# Shaping a nanobody against a mercury-binding protein

The starting design is a 121-residue nanobody set against two helices and the neighbouring loops of the periplasmic mercury ion-binding protein from Pseudomonadota.

Target: MRLTILLALALPPLLSFAGTPRTVMLDVRSMDCAVCPITIRKALERVPGVNEAKVDFDRKTATVTYDPERATPDALIQATTQVGYPSTLHP

Starting nanobody: QVQLQESGGGVVGPGGSLRLACAFSGRTSSIHRVAWFRQTPGEERDFVAAINWGSGGASYGDFVEGRFTITRDNAKNTVNLQMNFLKPEDTADYYCAALSLDDDGYLFDYWGQGTQVTVSS

Backbone model:
């Protein structure tokens, strides 16, 4: 008398549906002042899903690491544009 | 708090000129950049021009093509947008915005109520 219990322990995958973080570079050619990098970085950091924004004044770029489930490149471009720094995706 | 008031909008024929002004009041000492945007109904705002308050360095949207000039007047706390060679495509509400960064590093953007520019064909 042995009850054989089928142990199909399908552990549900606790998949975080937050995707792998992505990194994009924006060209911000209008960056022409000493405080410009601060304003651009702060505007990008306000976007939900942005993990990190690094602004390079000499190259006129912003490198943004973000969660692709929460943010898009278009949202990043809009964030800098709304504070007066239009940007484009760097190829 | 910063208050912005746009003025100078109106109706003009193609090829005409208008001069917009943006006047600031309130706590203006932390403003470092002023920008103009434009918007047509049902569309996103387009970047027109910006000027650094301290240096006077200016930048322009690509569609401007040398037709507009942004300037500042520190004594009057105003920024002006001279618009020349106006086209029907320039018809929009024009908004100014001021960017400030406080001592704690918080970024604030202040917006005016807009002024209508109409270029009738």
């Amino acid at each position: 008398m042995r009850l054989t219990i089928l142990l199909a322990l399908a552990l549900p995958p606790l998949l975080s549906f937050a995707g792998t973080p992505r990194t994009v570079m924006l060209d911000v050619r209008s960056m022409d002042c000493a405080v410009c990098p601060i304003t651009i970085r702060k505007a990008l950091e306000r976007v939900p899903g942005v993990n990190e924004a690094k602004v390079d004044f000499d190259r006129k770029t912003a490198t943004v690491t973000y969660d692709p489930e929460r943010a898009t490149p278009d949202a990043l471009i809009q964030a800098t544009t709304q504070v007066g720094y239009p940007s484009t995706l760097h190829p | 708090q910063v208050q912005l008031q746009e003025s100078g909008g109106g109706v003009v024929g193609p090829g005409g000129s208008l001069r917009l002004a943006c006047a600031f009041s309130g706590r203006t000492s932390s403003i470092h950049r002023v920008a103009w945007f434009r918007q047509t109904p049902g569309e996103e705002r387009d970047f027109v021009a910006a000027i650094n308050w301290g240096s006077g360095g200016a930048s322009y949207g690509d569609f401007v093509e040398g037709r507009f000039t942004i300037t500042r007047d520190n004594a009057k706390n105003t920024v002006n947008l001279q618009m020349n060679f106006l086209k029907p495509e320039d018809t929009a509400d024009y908004y100014c915005a001021a960017l400030s960064l406080d001592d704690d590093g918080y970024l604030f953007d202040y917006w005016g109520q807009g002024t209508q520019v109409t270029v009738s064909s």

Numbering runs sequentially along each chain, not by an antibody scheme. In CDR1, His32 meets target Val35 and Thr39, while Arg33 reaches target Gly84 and Tyr85. CDR2's Asn52 hydrogen-bonds to target Asp32. CDR3 leucines cover the helices, and framework Phe37 and Phe47 rest along the target's Thr81–Pro86 stretch.

Every structure and binding outcome here is computed, not measured. Replacements are always in the nanobody, and each variant is built on and compared with the incumbent, the best design so far.

## 1. Positions 33 and 58

Q: What happens with Arg33Asn in CDR1 and Ala58Phe in CDR2?

A: The pair is predicted to be neutral, so the incumbent stays. Asparagine preserves arginine's contacts with target Gly84 and Tyr85 and adds a hydrogen bond to the Val83 backbone. Phenylalanine finds no lasting partner where alanine grazed target Asp32.

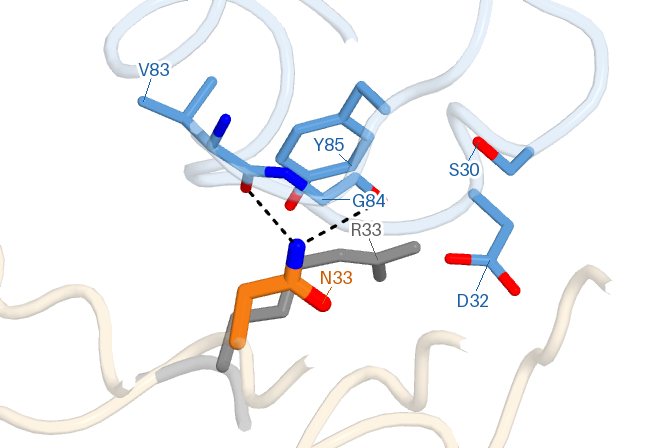
Arg33Asn near target Asp32, Gly84 and Tyr85, with the old side chain gray, the new one orange and target residues blue. Only one of the repeated predictions is pictured each time, with dashes for its possible hydrogen bonds; the discussion ignores those that don't recur across predictions.

## 2. Positions 52 and 105

Q: How do Asn52Gly in CDR2 and Gly105Leu in CDR3 fare?

A: Predicted affinity rises, and both are carried forward. Position 52 gives up target Asp32 and Cys33, but the nanobody shifts and its Gly57 backbone bonds to Asp32 instead. The backbone hydrogen bond at 105 moves from target Lys42 to Arg46. The new seating may matter more than either side chain.

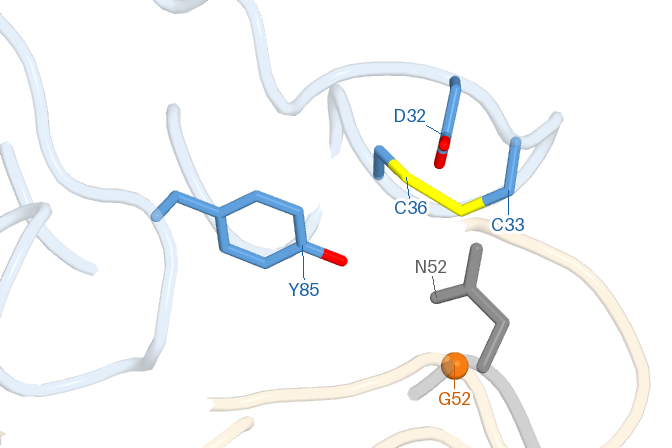
Asn52Gly beside target Asp32 and Cys33.

## 3. Positions 105 and 107

Q: What about Leu105Ile with Leu107Tyr, both in CDR3?

A: Computed binding goes down. Position 105 loses its backbone bond to target Arg46, and tyrosine only brushes that arginine, against which Leu107 rested. Isoleucine branches close to the backbone and may reshape the loop.

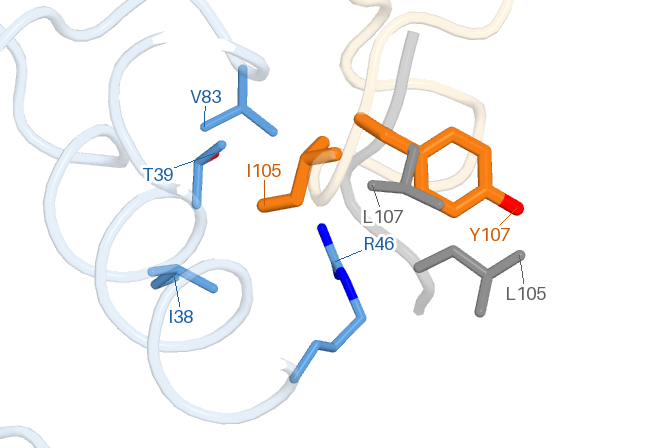
Leu105Ile and Leu107Tyr with target Ile38, Thr39, Arg46 and Val83.

## 4. Positions 32 and 33

Q: Suppose CDR1 takes His32Leu and Arg33Trp?

A: The variant is expected to be a far weaker binder, with no reliable placement on the target. Histidine hydrogen-bonded to target Tyr85, and arginine to the Gly84 backbone. Two largely hydrophobic replacements probably serve these polar partners poorly.

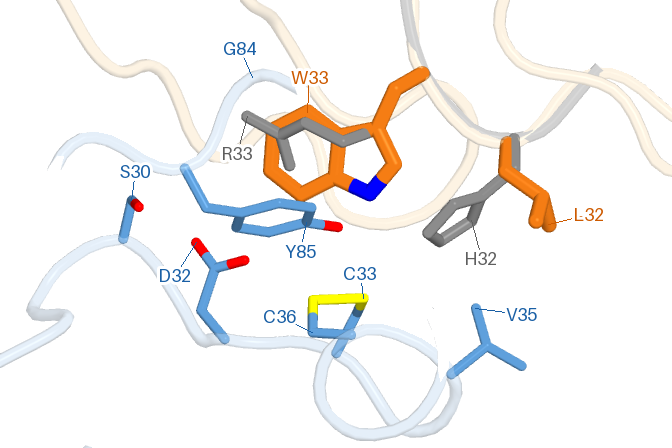
His32Leu and Arg33Trp laid onto the earlier pose, near target Val35, Gly84 and Tyr85.

## 5. Position 59

Q: What does Ser59Pro do in CDR2?

A: It is predicted to be deleterious. Proline keeps contact with target Pro86 and adds Ser30, but cannot donate serine's hydrogen bond to the Gly84 backbone. Nanobody Gly57 and Leu105 also lose their backbone bonds to the target.

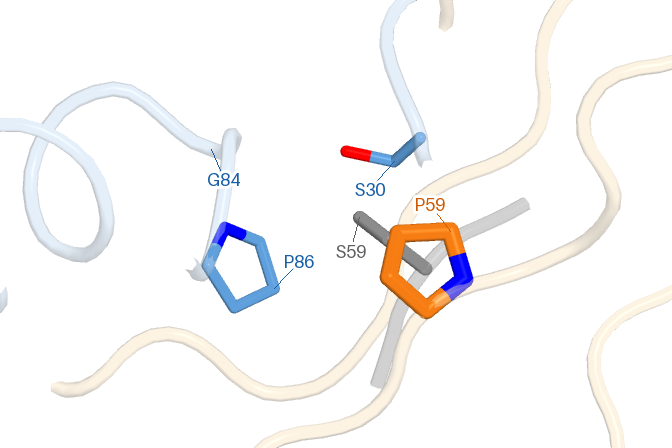
Ser59Pro among target Ser30, Gly84 and Pro86.

## 6. Positions 33 and 106

Q: And Arg33Tyr in CDR1 with Tyr106Leu in CDR3?

A: Predicted affinity falls sharply, and no dependable complex emerges. Tyr106 covered target Ile38, Thr39 and Lys42, a surface the smaller leucine may not span. The ring at 33 may also fit poorly beside target Gly84; either could be responsible.

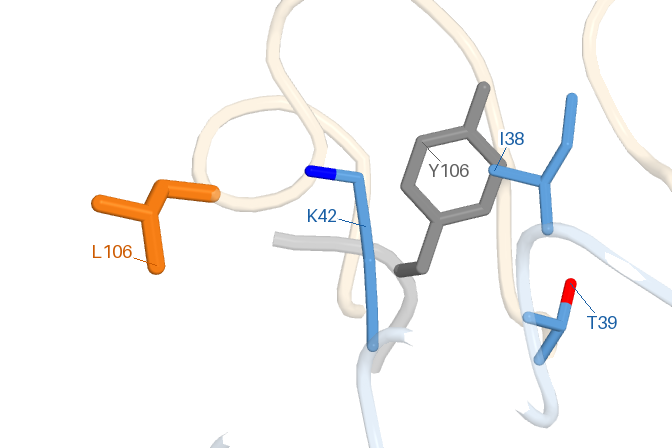
Tyr106Leu laid onto the earlier pose, beside target Ile38, Thr39 and Lys42.

## 7. Position 99

Q: How does Leu99Phe in CDR3 compare?

A: It is predicted to boost binding greatly and joins the incumbent. Leucine hardly reached target Thr39 and Val83, whereas phenylalanine presses against Gln82 and Val83, plausibly filling spare room with a larger nonpolar surface. The nanobody shifts: its His32 regains target Thr39, while its Tyr106 leaves Ile38 and Lys42.

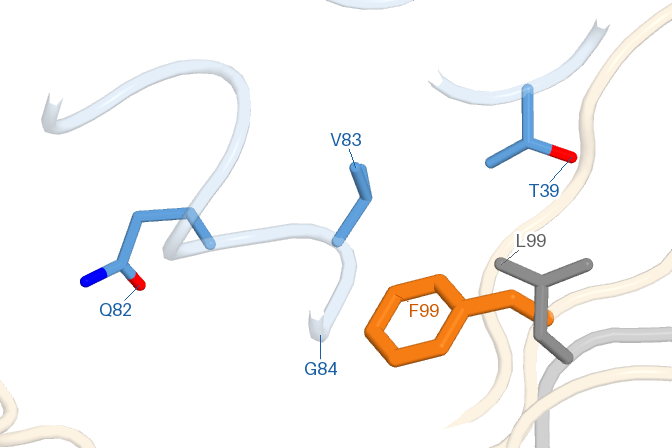
Leu99Phe near target Thr39, Gln82, Val83 and Gly84.

## 8. Position 59

Q: What follows from Ser59Leu in CDR2?

A: Computed binding drops. Leucine retains serine's contact with target Pro86 and adds Arg29 and Ser30, while nanobody Asp109 gains a salt bridge to target Arg46. These added contacts do not explain the decline.

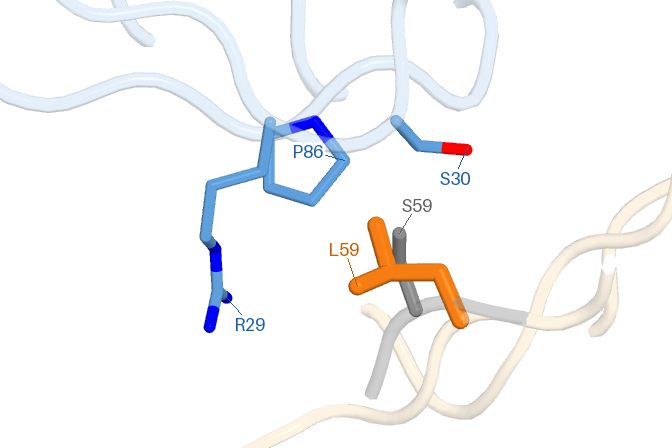
Ser59Leu with target Arg29, Ser30 and Pro86.

## 9. Positions 32 and 99

Q: What comes of His32Tyr in CDR1 plus Phe99Glu in CDR3?

A: The pair is predicted to be strongly deleterious, leaving the binding position uncertain. Glutamate puts a charge where phenylalanine lay against target Gln82 and Val83, which is probably costly. Tyrosine may also be too long to reproduce histidine's hydrogen bond to target Thr39.

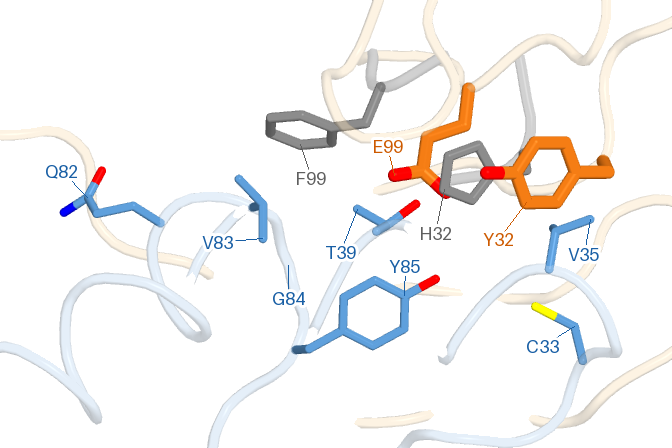
His32Tyr and Phe99Glu with target Val35, Thr39, Gln82 and Val83.

## 10. Positions 33 and 59

Q: How about Arg33Lys in CDR1 and Ser59Arg in CDR2?

A: This variant is expected to be a weaker binder. Lysine still lies against target Gly84 and Tyr85 but loses the hydrogen bond to Gly84, so charge alone seems not to reproduce arginine's role. Position 59 trades target Pro86 for Ser30 and Arg29, bonding to the latter's backbone.

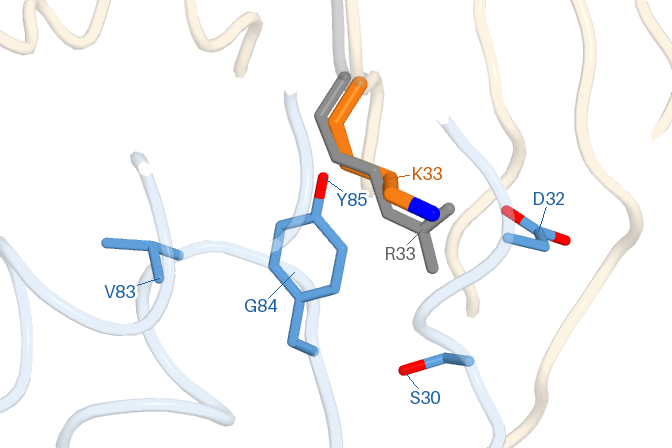
Arg33Lys near target Asp32, Gly84 and Tyr85.

## 11. Positions 56 and 107

Q: What do Gly56Asn in CDR2 and Leu107Arg in CDR3 bring?

A: They are predicted to diminish binding greatly. Leucine lay on target Thr39 and Lys42; arginine instead sits against target Arg46, where like charges probably repel. Asparagine makes no stable contact where glycine skimmed target Asp32.

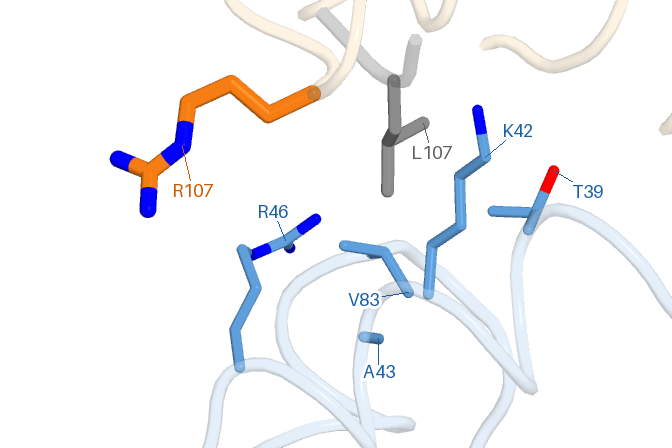
Leu107Arg facing target Thr39, Lys42 and Arg46.

## 12. Position 33

Q: What does Arg33Phe do alone in CDR1?

A: Computed binding goes down steeply, with no trustworthy pose. Phenylalanine's side chain cannot supply arginine's hydrogen bond to the target Gly84 backbone. Since tryptophan and tyrosine also appear in much weaker predicted binders, while asparagine is tolerated in its pairing, this site probably prefers a polar, non-aromatic donor.

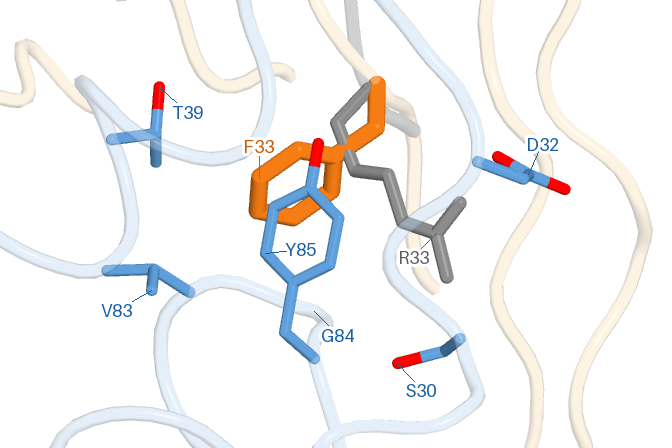
Arg33Phe laid onto the earlier pose, near target Asp32, Gly84 and Tyr85.

## 13. Positions 59 and 99

Q: Where does Ser59Pro in CDR2 with Phe99Trp in CDR3 lead?

A: The combination is predicted to be beneficial and becomes the incumbent. The larger ring at 99 moves from target Gln82 and Val83 to Val83 and Gly84. Proline adds target Ser30 to its Pro86 contact, and nanobody Arg33 gains hydrogen bonds to Ser30.

Proline alone lowered predicted binding earlier, but in this incumbent serine has no bond to target Gly84 to lose. Tryptophan may drive the gain, though no variant isolates it.

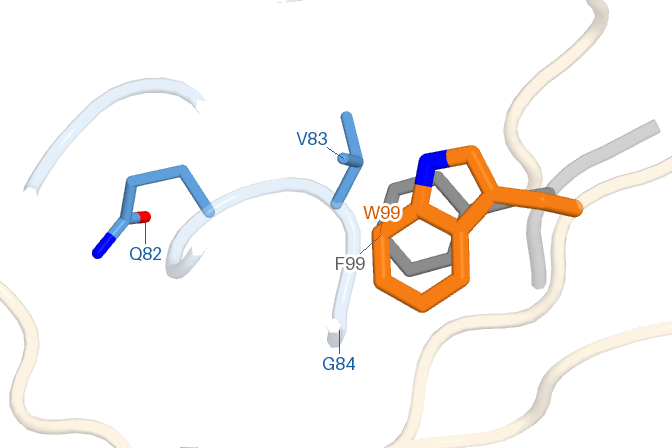
Phe99Trp against target Gln82, Val83 and Gly84.

## 14. Positions 32 and 107

Q: What is the effect of His32Ala in CDR1 and Leu107Val in CDR3?

A: Predicted affinity falls a long way. Alanine loses histidine's contacts with target Cys33 and Val35 and its hydrogen bond to Thr39. Valine keeps Thr39 but exchanges Lys42 for Ile38, and nanobody Leu105 loses its backbone bond to Lys42. Both side chains may be too short.

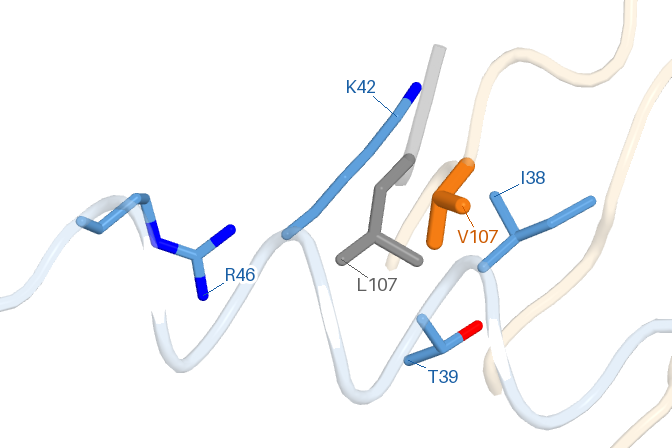
Leu107Val with target Ile38, Thr39, Lys42 and Arg46.

## 15. Positions 50 and 105

Q: Consider Ala50Asn in CDR2 with Leu105Asp in CDR3: what results?

A: A much weaker binder is expected. Asparagine hydrogen-bonds to the backbone of target Gly84, which alanine simply touched, while nanobody Arg33 loses its own bond there, suggesting competition. Aspartate places a charge against hydrophobic target Ile38 and loses the backbone bond to Lys42.

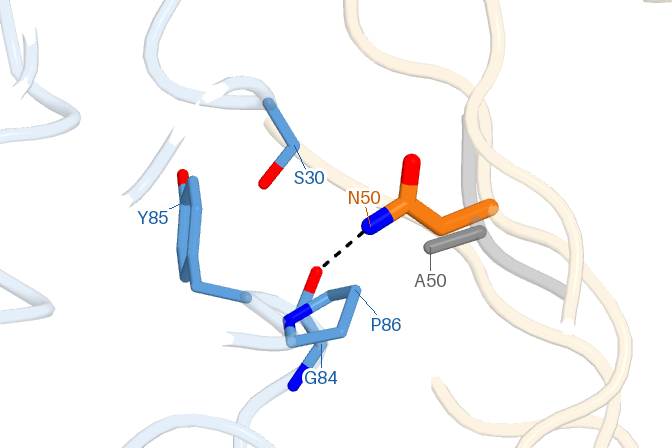
Ala50Asn near target Gly84, Tyr85 and Pro86.

## 16. Positions 54 and 107

Q: How do Gly54Asn in CDR2 and Leu107Tyr in CDR3 perform?

A: Together they are predicted to diminish binding. Position 54 loses its backbone bond to target Asp32, perhaps because that turn needs glycine's flexibility. Tyrosine adds target Arg46 to leucine's Thr39 and Lys42 contacts, but nanobody Leu105 no longer bonds to Lys42.

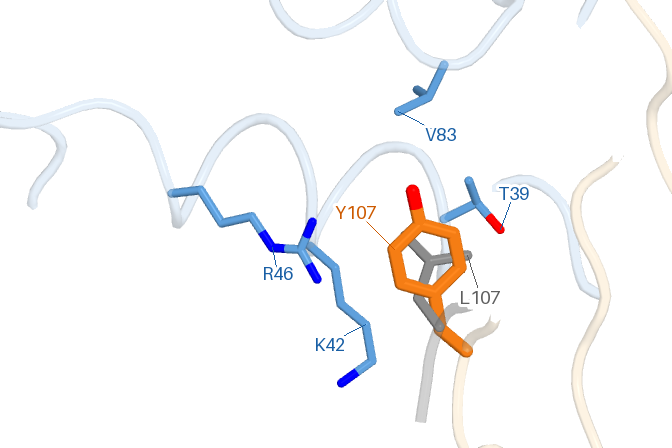
Leu107Tyr beside target Thr39, Lys42 and Arg46.

## 17. Positions 57 and 107

Q: What happens with Gly57Tyr in CDR2 and Leu107Phe in CDR3?

A: Computed binding declines. Tyrosine lies against target Arg29 and Ser30, where glycine only grazed Ser30. Phenylalanine extends position 107's reach to target Arg46, yet Leu105's backbone bond to target Lys42 again disappears. A ring at 107 may unsettle the loop, though it is never tried alone.

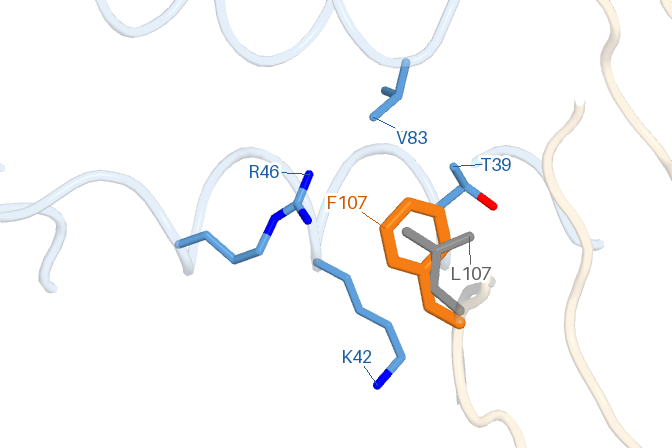
Leu107Phe beside target Thr39, Lys42 and Arg46.

## What this target wants

The best design is variant 13, carrying Asn52Gly, Ser59Pro, Leu99Trp and Gly105Leu. Its interface is confidently modelled, and it is expected to be a far stronger binder than the start.

Final nanobody: QVQLQESGGGVVGPGGSLRLACAFSGRTSSIHRVAWFRQTPGEERDFVAAIGWGSGGAPYGDFVEGRFTITRDNAKNTVNLQMNFLKPEDTADYYCAAWSLDDDLYLFDYWGQGTQVTVSS

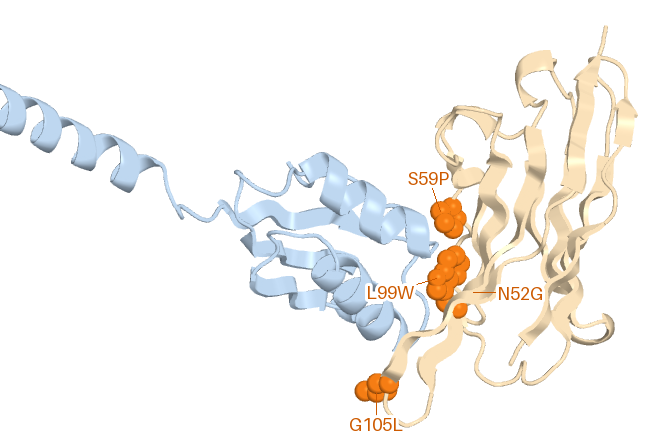
The final complex, with the target pale blue, the nanobody pale orange and side chains that differ from the start as orange spheres.

The predictions favor a large aromatic residue at nanobody position 99, against target Val83. In CDR1 they favor histidine at 32, bonding to target Thr39, and arginine at 33, linking target Ser30, Asp32 and the Gly84 backbone. Framework Phe37 and Phe47 remain against the target's Thr81–Pro86 stretch.

With less certainty, since these positions change only in pairs, they favor leucines at 105 and 107 along the target's Ile38–Lys42 helix, and small residues in CDR2: Ala50 and glycines at 52, 54, 56 and 57. Proline at 59 is favored only alongside Trp99.

The predictions argue against aromatic rings at 33 and leucine at 59 and, more tentatively, against acidic residues at 99 or 105 and arginine or rings at 107. Added contacts often accompany weaker predicted binding, especially when existing backbone hydrogen bonds are lost.